The target is a putative globin-like protein from an unclassified Bradyrhizobium.

Target sequence: MLTADEIGHVRSSFDMVFARATEMTTTFYNRLFELAPECRSMFPADMDVLKRDFIATLAVLVGSLDQMTGLLASTDILGRNHARYGVQPAHYPVVGEALLWTLAKSLGPHWTHEVEQAWRKVYDIIAQRMIAIPAGAPRP

Starting minibinder sequence: SEEEKEEIKEFIKELLEIAKKMPPKEKKEYLKYLKYLEDIYGKEIMDPFKDDFEELEKDVEKAEKKQ

Structure prediction before any mutation:
């Protein structure tokens, strides 16, 4: 369960990185491909749409943090939309590490223990929900 | 492309349906972050949803005046 302080940490840090969203998403995909080079073939050569979808995904999730039903529903929509890229449950740990590393790099001294722990909780909730949804499954 | 635009619009429609179900305080924060999508996708894609956003904003404004 996310506390009000944890939600505040995620929202304030996201607002800071949104100003440089294109740089952040480039850093994220570069890190992901460093950690899991086999994933590169799953993604198109032109990454502009995927970078845009990544930022939109984060914005929606960050906006729904204080309402669990909304957070889970948003995660289900995003999971269906991302399933078309072939992302598998086995990928979610490396995706999480790439995300957290990217946030740490972007935030610098603002990446405190409290901010990190809040983002880890958010990602764990989202990943658990996405792992439970089969790829390409229609919405119930 | 045209297909990409339609997929984005369907995504936005689903997000707005989620927002309608939120309590006013949570809806206010959710709408703030949904407005980031205008910066991401642009007004051409987002303009068709202008009335939906205005309706939800009115719901929040009404609830705030009760405070």
């Amino acid at each position: 369960m996310l506390t009000a302080d944890e939600i505040g940490h995620v929202r304030s840090s996201f607002d800071m990185v949104f100003a440089r969203a294109t740089e952040m998403t480039t850093t994220f995909y570069n890190r992901l491909f460093e950690l899991a080079p086999e994933c590169r073939s799953m993604f198109p050569a032109d990454m502009d749409v995927l970078k845009r979808d990544f930022i939109a995904t984060l914005a929606v999730l960050v906006g729904s943090l204080d309402q669990m039903t909304g957070l889970l529903a948003s995660t289900d929509i995003l999971g269906r939309n991302h399933a078309r890229y072939g992302v598998q449950p086995a990928h979610y740990p490396v995706v999480g590490e790439a995300l957290l590393w990217t946030l740490a790099k972007s935030l610098g001294p603002h990446w405190t223990h409290e901010v990190e722990q809040a983002w880890r909780k958010v990602y764990d909730i989202i990943a658990q929900r996405m792992i439970a949804i089969p790829a390409g499954a229609p919405r119930p | 492309s045209e297909e990409e635009k339609e997929e984005i619009k369907e995504f936005i429609k689903e997000l707005l349906e989620i927002a309608k179900k939120m309590p006013p305080k949570e809806k206010k924060e959710y709408l703030k972050y949904l407005k980031y999508l205008e910066d991401i996708y642009g007004k051409e894609i987002m303009d068709p949803f202008k009335d939906d956003f205005e309706e939800l904003e009115k719901d929040v404004e009404k609830a705030e005046k009760k405070q």

All structures and mutation effects described here are computational predictions, not measurements.

What happens when E14D, Y33K and L37W are made together? In the starting binder, which is the first baseline, Glu14 touches target Ile77 and pairs with Arg80, while Leu37 rests on target Ala56. Binder Tyr33 lies among target Arg11, Phe14, Val62 and Gly63 and hydrogen-bonds to Asp15.

Computed binding goes down sharply, and the candidate cannot be placed reliably on the target. Losing the well-surrounded tyrosine ring is a plausible cause, but any of the mutations could contribute.

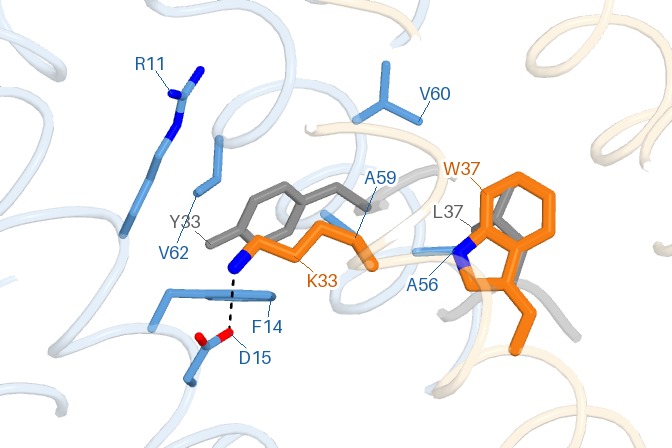
Y33K and L37W near target Arg11, Phe14, Asp15 and Ala56, with old side chains gray, new ones orange and target residues blue. These views use one predicted model apiece and draw its polar contacts as dashes; the text counts only contacts that most of the models share.

How does a candidate with I18F, E29S and Y33K fare? Besides Tyr33, it alters binder Ile18, which touches target Ala73 and Ile77, and binder Glu29, which forms a salt bridge with target Arg11.

The predicted effect is strongly negative, again without a dependable bound structure. Y33K is common to both candidates, which makes it a suspect without isolating it.

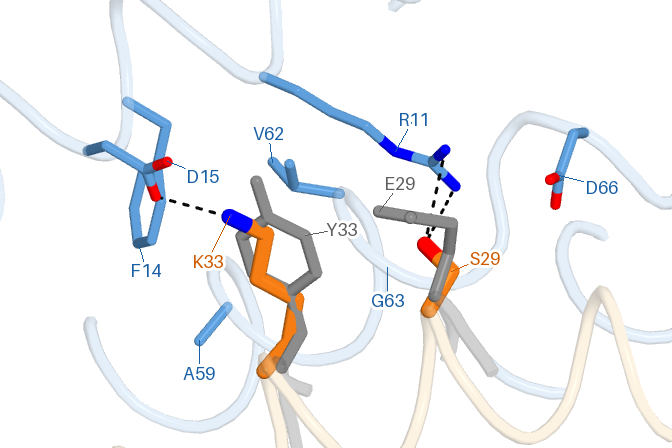
Y33K and E29S beside target Arg11, Phe14, Asp15 and Asp66.

What does E3K do, reversing a charge in the binder's first helix where Glu3 has no lasting target contact?

Computed binding is about level, and the baseline stays. The lysine finds no steady partner either, so its charge probably matters little.

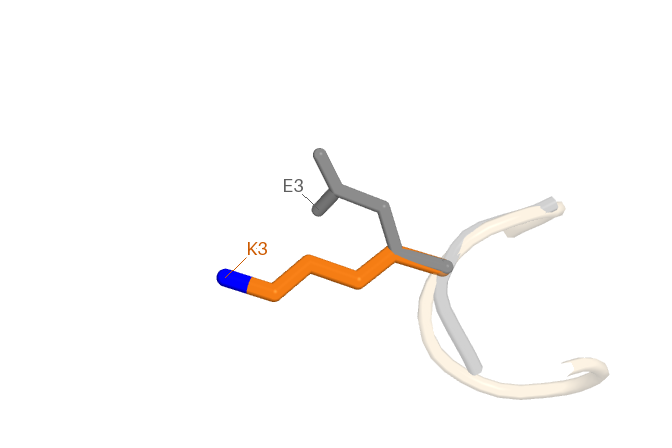
E3K, with no target residue near enough to draw.

What follows from P23H, Y33D and Y41Q? Along with Tyr33, these replace binder Pro23, a loop residue against target Gln67, and binder Tyr41, which leans on target Arg52 and Ala56.

This candidate is expected to be a much weaker binder, and its placement is uncertain. An aspartate at binder position 33 would lack the ring and could repel target Asp15, though the other mutations may also matter.

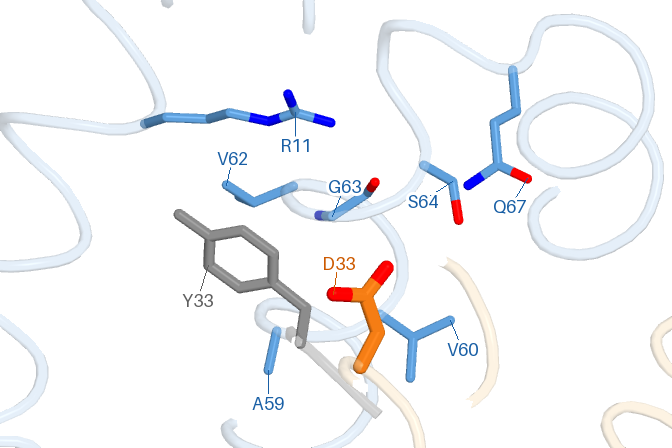
Y33D with target Arg11, Val62 and Gly63.

How do E4M, I40L and Y41K affect the design? Binder Glu4 only grazes target Val49. In the binder's second helix, Ile40 and Tyr41 both meet target Arg52 and Ala56, and the isoleucine also reaches target Phe18 and Ile55.

The combination is computed to be very unfavorable. Met4 settles against target Val49 and Lys41 pairs with target Asp53, but neither Leu40 nor Lys41 retains contact with target Arg52. The new interactions may not repay the lost packing.

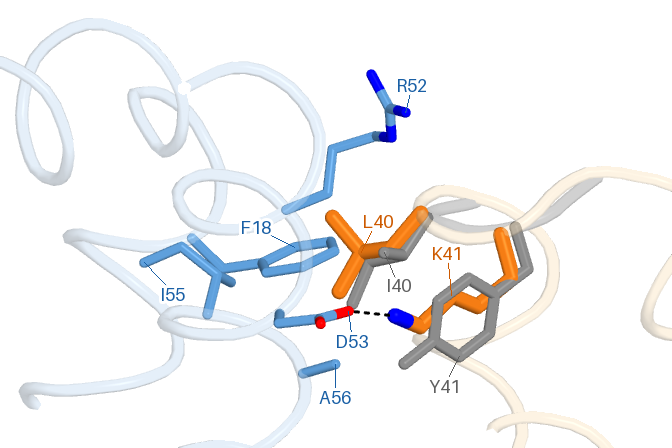
I40L and Y41K among target Phe18, Arg52, Asp53, Ile55 and Ala56.

What about Y36K? Binder Tyr36 lies against target Phe14, Phe18 and Ala59 and hydrogen-bonds to Asp15.

The predicted effect is neutral, so the mutation is not kept. Lys36 still touches both phenylalanines and forms a salt bridge with target Asp15, while binder Lys32 loses its own. Lysine's long hydrocarbon stem may stand in for the ring.

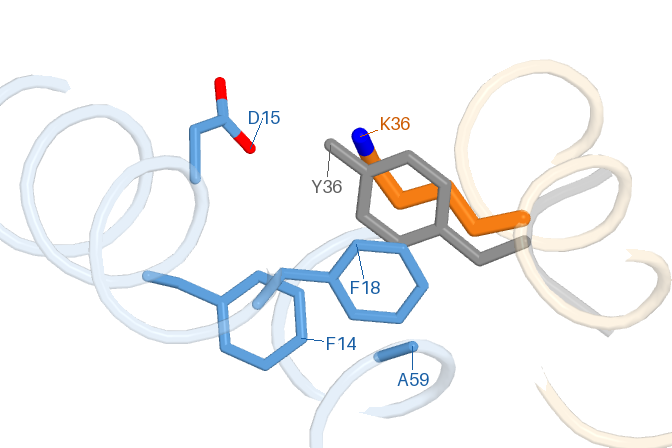
Y36K beside target Phe14, Asp15, Phe18 and Ala59.

What is the effect of E26P, at the start of the binder's second helix, where Glu26 touches target Asp66 and Gln67?

Computed binding goes up, and this candidate becomes the baseline. Pro26 keeps both contacts and binder Glu29 now reaches target Asp66, although binder Lys32 loses its bridge to target Asp15. Proline often suits the beginning of a helix, and removing a negative charge beside Asp66 may also help.

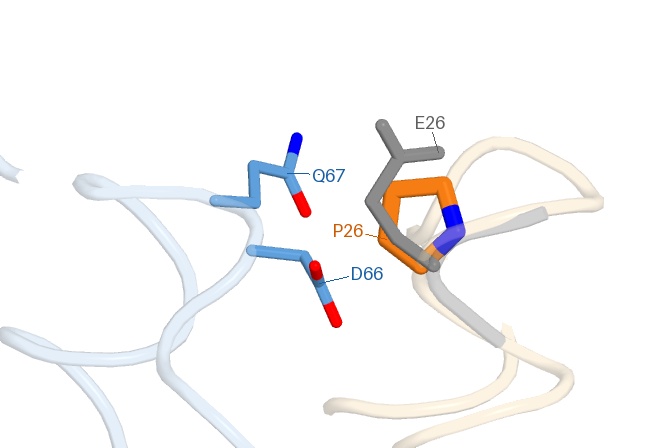
E26P next to target Asp66 and Gln67.

How do E29T, Y36K and D39F compare with this baseline? Binder Glu29 bridges to target Arg11 and touches Asp66, binder Tyr36 holds its original contacts, and binder Asp39 rests on target Phe18.

Computed binding hardly moves, and none is adopted. Thr29 only brushes target Arg11, Gly63 and Asp66, while Lys36 and Phe39 each touch target Phe18. The Arg11 salt bridge seems dispensable here, though opposing effects could be cancelling.

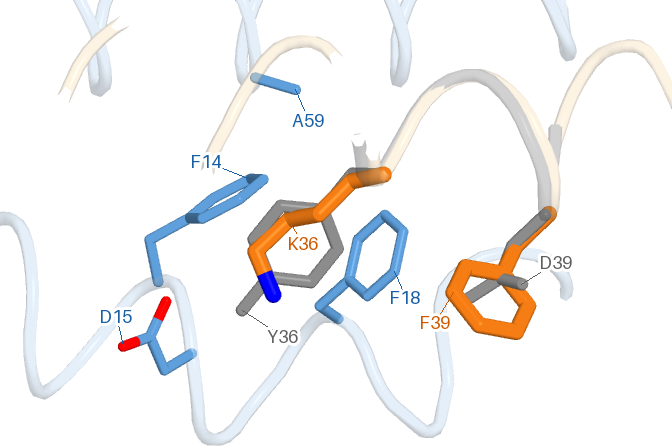
Y36K and D39F with target Phe14, Asp15 and Phe18.

What results from F11W, Y33E and D39Y? Binder Phe11 sits against target Ile77 and Leu78, binder Tyr33 bonds to target Asp15, and binder Asp39 meets target Phe18.

A far weaker binder is expected. Glu33 puts a negative charge close to target Asp15, Tyr39 has no stable contact, and Trp11 lies among target Ala56, Thr57, Val60, Ser74 and Ile77, bonding to the Ala73 backbone. Contacts shift elsewhere too, with binder Tyr30 losing its hydrogen bond to target Ser74. Both repulsion and added bulk could drive this rearrangement.

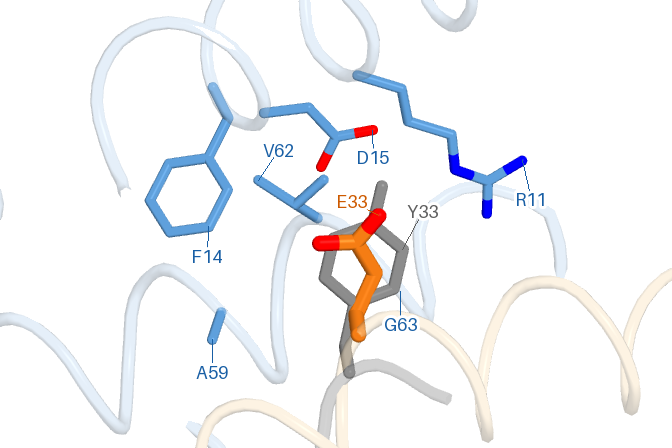
Y33E near target Asp15, Val62 and Gly63.

What do E3K, I18V and D59K do together? Binder Ile18, in the first helix, touches target Ala73 and Ile77, whereas binder Glu3 and Asp59 have no regular partners on the target.

The predicted effect is positive, and all three join E26P in the baseline. The smaller Val18 touches only Ala73, and binder Leu15 gains contact with target Ile77. Closer packing or the more positive overall charge might be responsible. E3K alone was neutral earlier, but the other two are not separated.

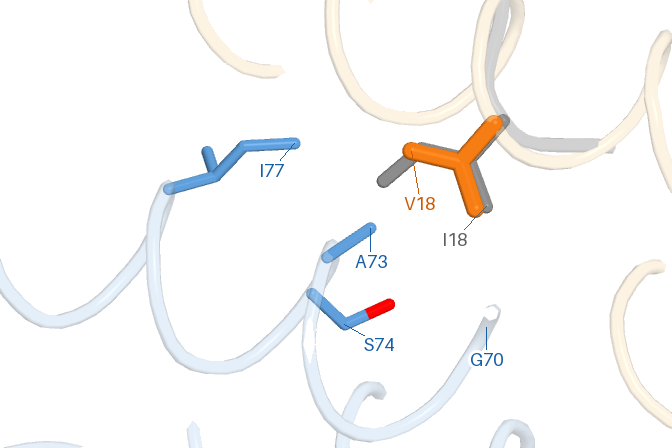
I18V beside target Gly70, Ala73, Ser74 and Ile77.

How does the design respond to E29Y, given that binder Glu29 pairs with target Arg11 and touches Asp66?

Computed binding goes down steeply, leaving no trustworthy bound arrangement. Since threonine was tolerated in combination, the ring's bulk is a likelier cause than the lost charge alone.

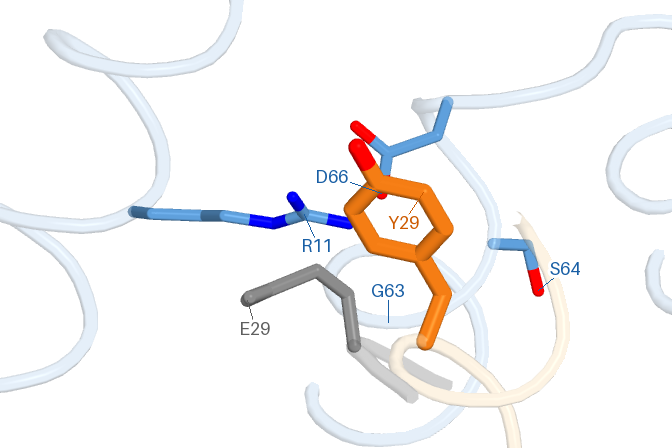
E29Y laid onto the earlier design's pose, near target Arg11 and Asp66.

What does Y36K do on the present baseline, where binder Tyr36 contacts target Phe14 and Phe18 and bonds to Asp15?

It is again computed to be neutral, and tyrosine stays. Lys36 touches both rings without bridging to Asp15, suggesting that a polar link from this position is optional.

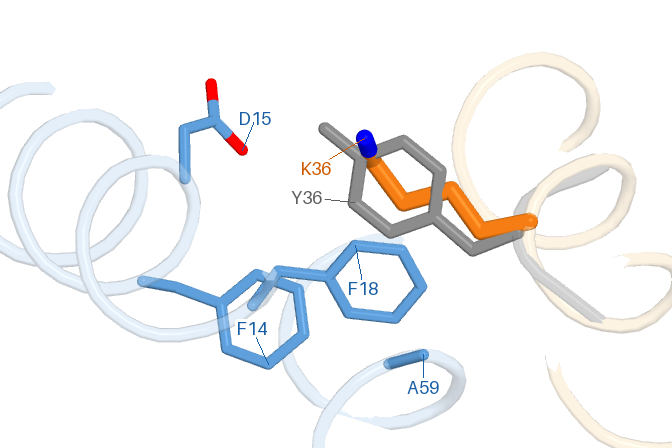
Y36K with target Phe14, Asp15 and Phe18.

What happens with D39F alone, placing a ring where binder Asp39 meets target Phe18?

The candidate is expected to bind about as well as the baseline, which stands. Phe39 touches the same residue, while binder Glu7 loses its salt bridge to target Arg84. An aromatic partner for Phe18 apparently brings no net benefit here.

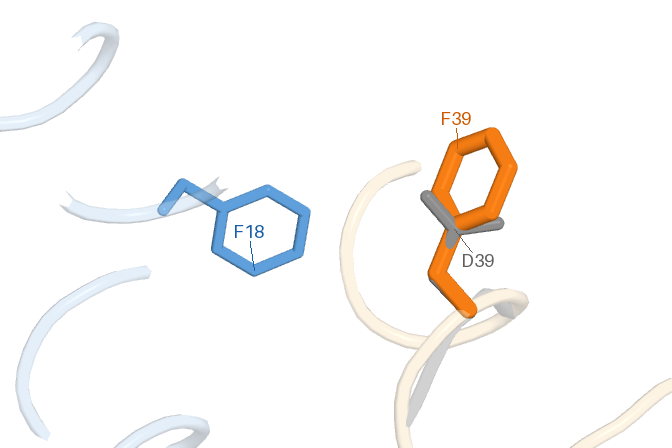
D39F next to target Phe18.

And E29L, which puts a nonpolar side chain where binder Glu29 meets target Arg11 and Asp66?

This mutation is computed to be unfavorable. Leu29 touches both residues but cannot form the salt bridge. Taken with the threonine and tyrosine candidates, this suggests that the charged patch accepts a small polar group more readily than a larger hydrophobic one.

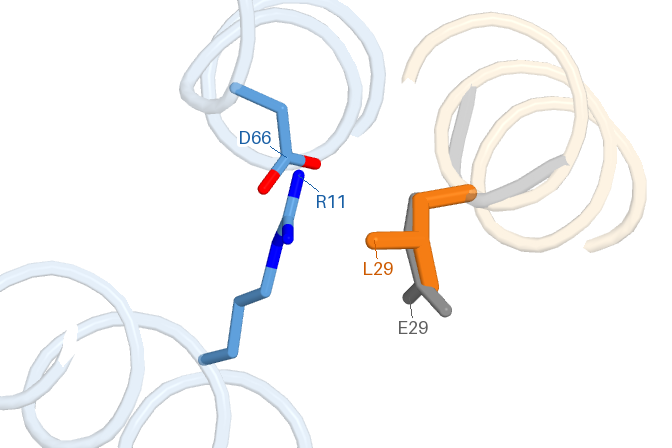
E29L beside target Arg11 and Asp66.

What comes of K66A, near the end of the binder's third helix, where Lys66 makes no persistent target contact?

Computed binding is essentially unchanged, as is the baseline. The alanine also stays clear of the target, which probably explains the indifference.

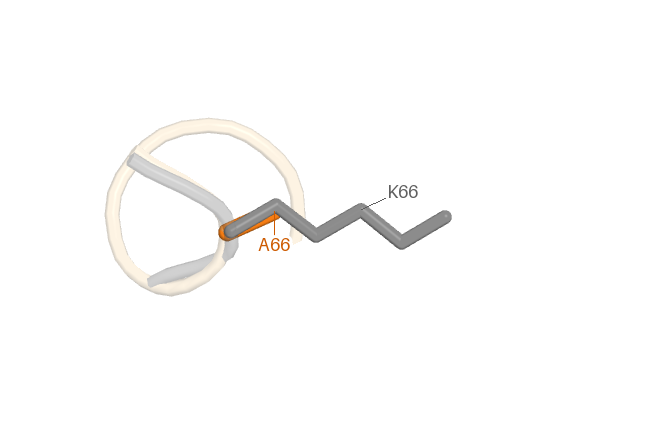
K66A, with no target residue within drawing range.

How does Y36N fare, swapping binder Tyr36, with its contacts to target Phe14, Asp15 and Phe18, for a short amide?

The predicted effect is negative. Asn36 retains only Phe18, while binder Leu34 gains contact with target Val60. Asparagine may offer too little nonpolar surface compared with tyrosine or lysine. However, Lys36 also touched only Phe18 in one neutral combination, so the contacts do not fully explain the result.

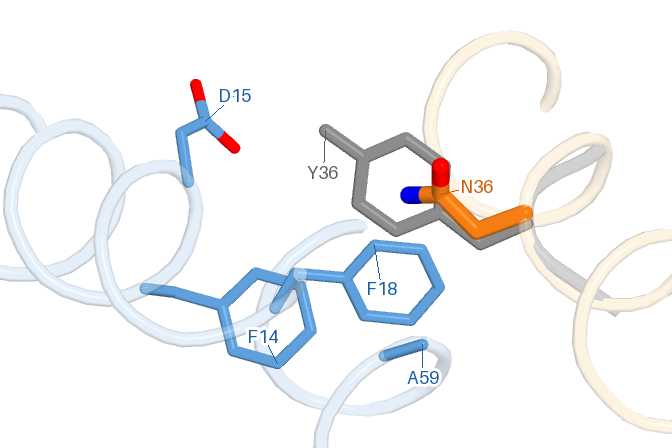
Y36N near target Phe14, Asp15 and Phe18.

What does D52E change, lengthening an acidic residue in the binder's third helix that has no steady target partner?

Little difference in binding is predicted, and the mutation is dropped. Glu52 keeps the charge and likewise makes no lasting contact.

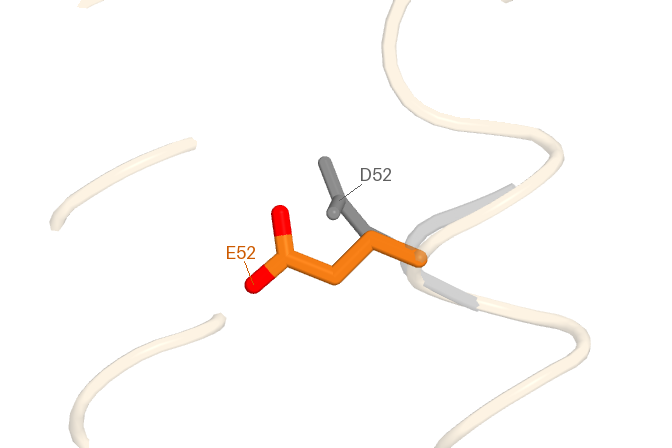
D52E, with no target residue close enough to show.

What about the same exchange at the interface, D39E, where binder Asp39 touches target Phe18?

Computed binding holds steady, so aspartate remains. Glu39 keeps the contact, as phenylalanine did, suggesting a permissive position.

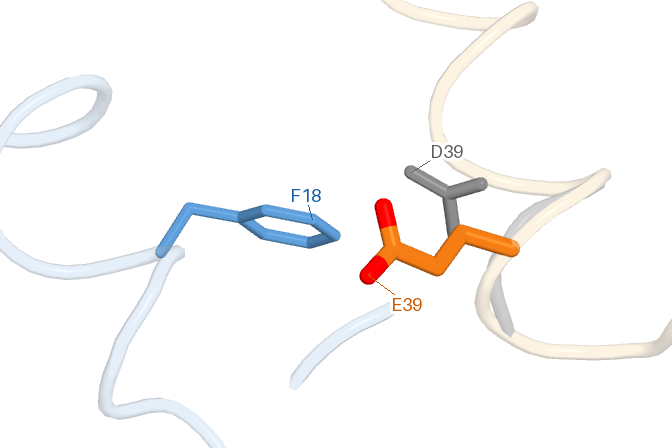
D39E beside target Phe18.

What does Y33L do by itself? It substitutes a branched hydrocarbon for binder Tyr33, which contacts target Arg11, Phe14, Val62 and Gly63 and hydrogen-bonds to Asp15.

The mutation is computed to be highly unfavorable. Leu33 meets target Ala59 and Val60 instead. Farther away, binder Phe11 leaves target Leu78 for Asp53 and Asn81, and binder Glu7 loses its bridge to target Arg84. This isolates position 33 and suggests that tyrosine's ring and hydroxyl help position the whole binder.

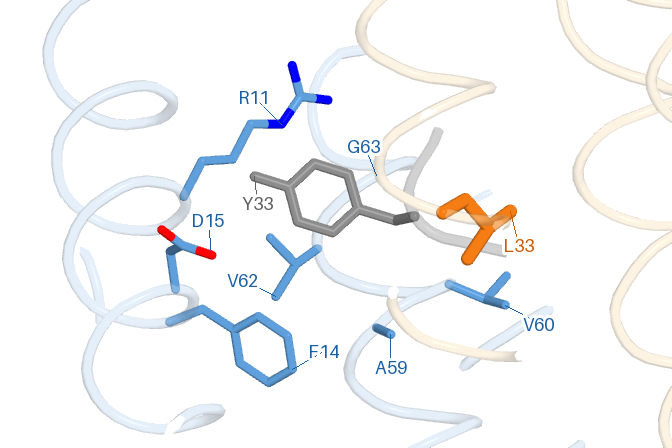
Y33L among target Phe14, Asp15, Ala59 and Val60.

The best design overall carries E3K, I18V, E26P and D59K. It has a confidently modelled interface and is expected to be a stronger binder than the start.

Final sequence: SEKEKEEIKEFIKELLEVAKKMPPKPKKEYLKYLKYLEDIYGKEIMDPFKDDFEELEKKVEKAEKKQ

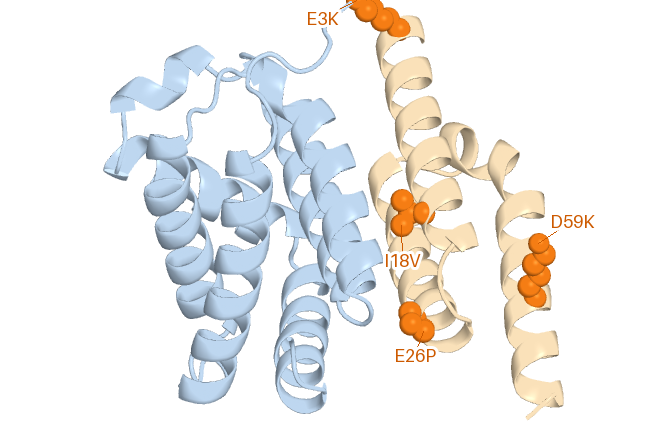
The final complex, with the target pale blue, the binder pale orange and the mutated side chains as orange spheres.

Against this target, the predictions most clearly favor tyrosine at binder position 33, lying against target Phe14 and bonding to Asp15. Every candidate replacing it fares far worse. Binder position 36 appears to need a long or aromatic side chain near target Phe14 and Phe18, with tyrosine or lysine preferred to asparagine, while position 39 is tolerant. Near target Arg11 and Asp66, the predictions favor proline at binder position 26 and glutamate at 29, where leucine and especially tyrosine are best avoided.

The favored design also keeps binder Leu37, Ile40 and Tyr41 around target Ala56, and binder Tyr30 bonded to target Ser74. Its first helix presents nonpolar Phe11, Leu15 and Val18 to the target surface formed by Val60, Ala73, Ile77 and Leu78, with binder Glu7 and Glu14 pairing with target Arg84 and Arg80. None of these positions is varied alone, so their chemistry is a modelled pattern worth keeping, with individual contributions still uncertain.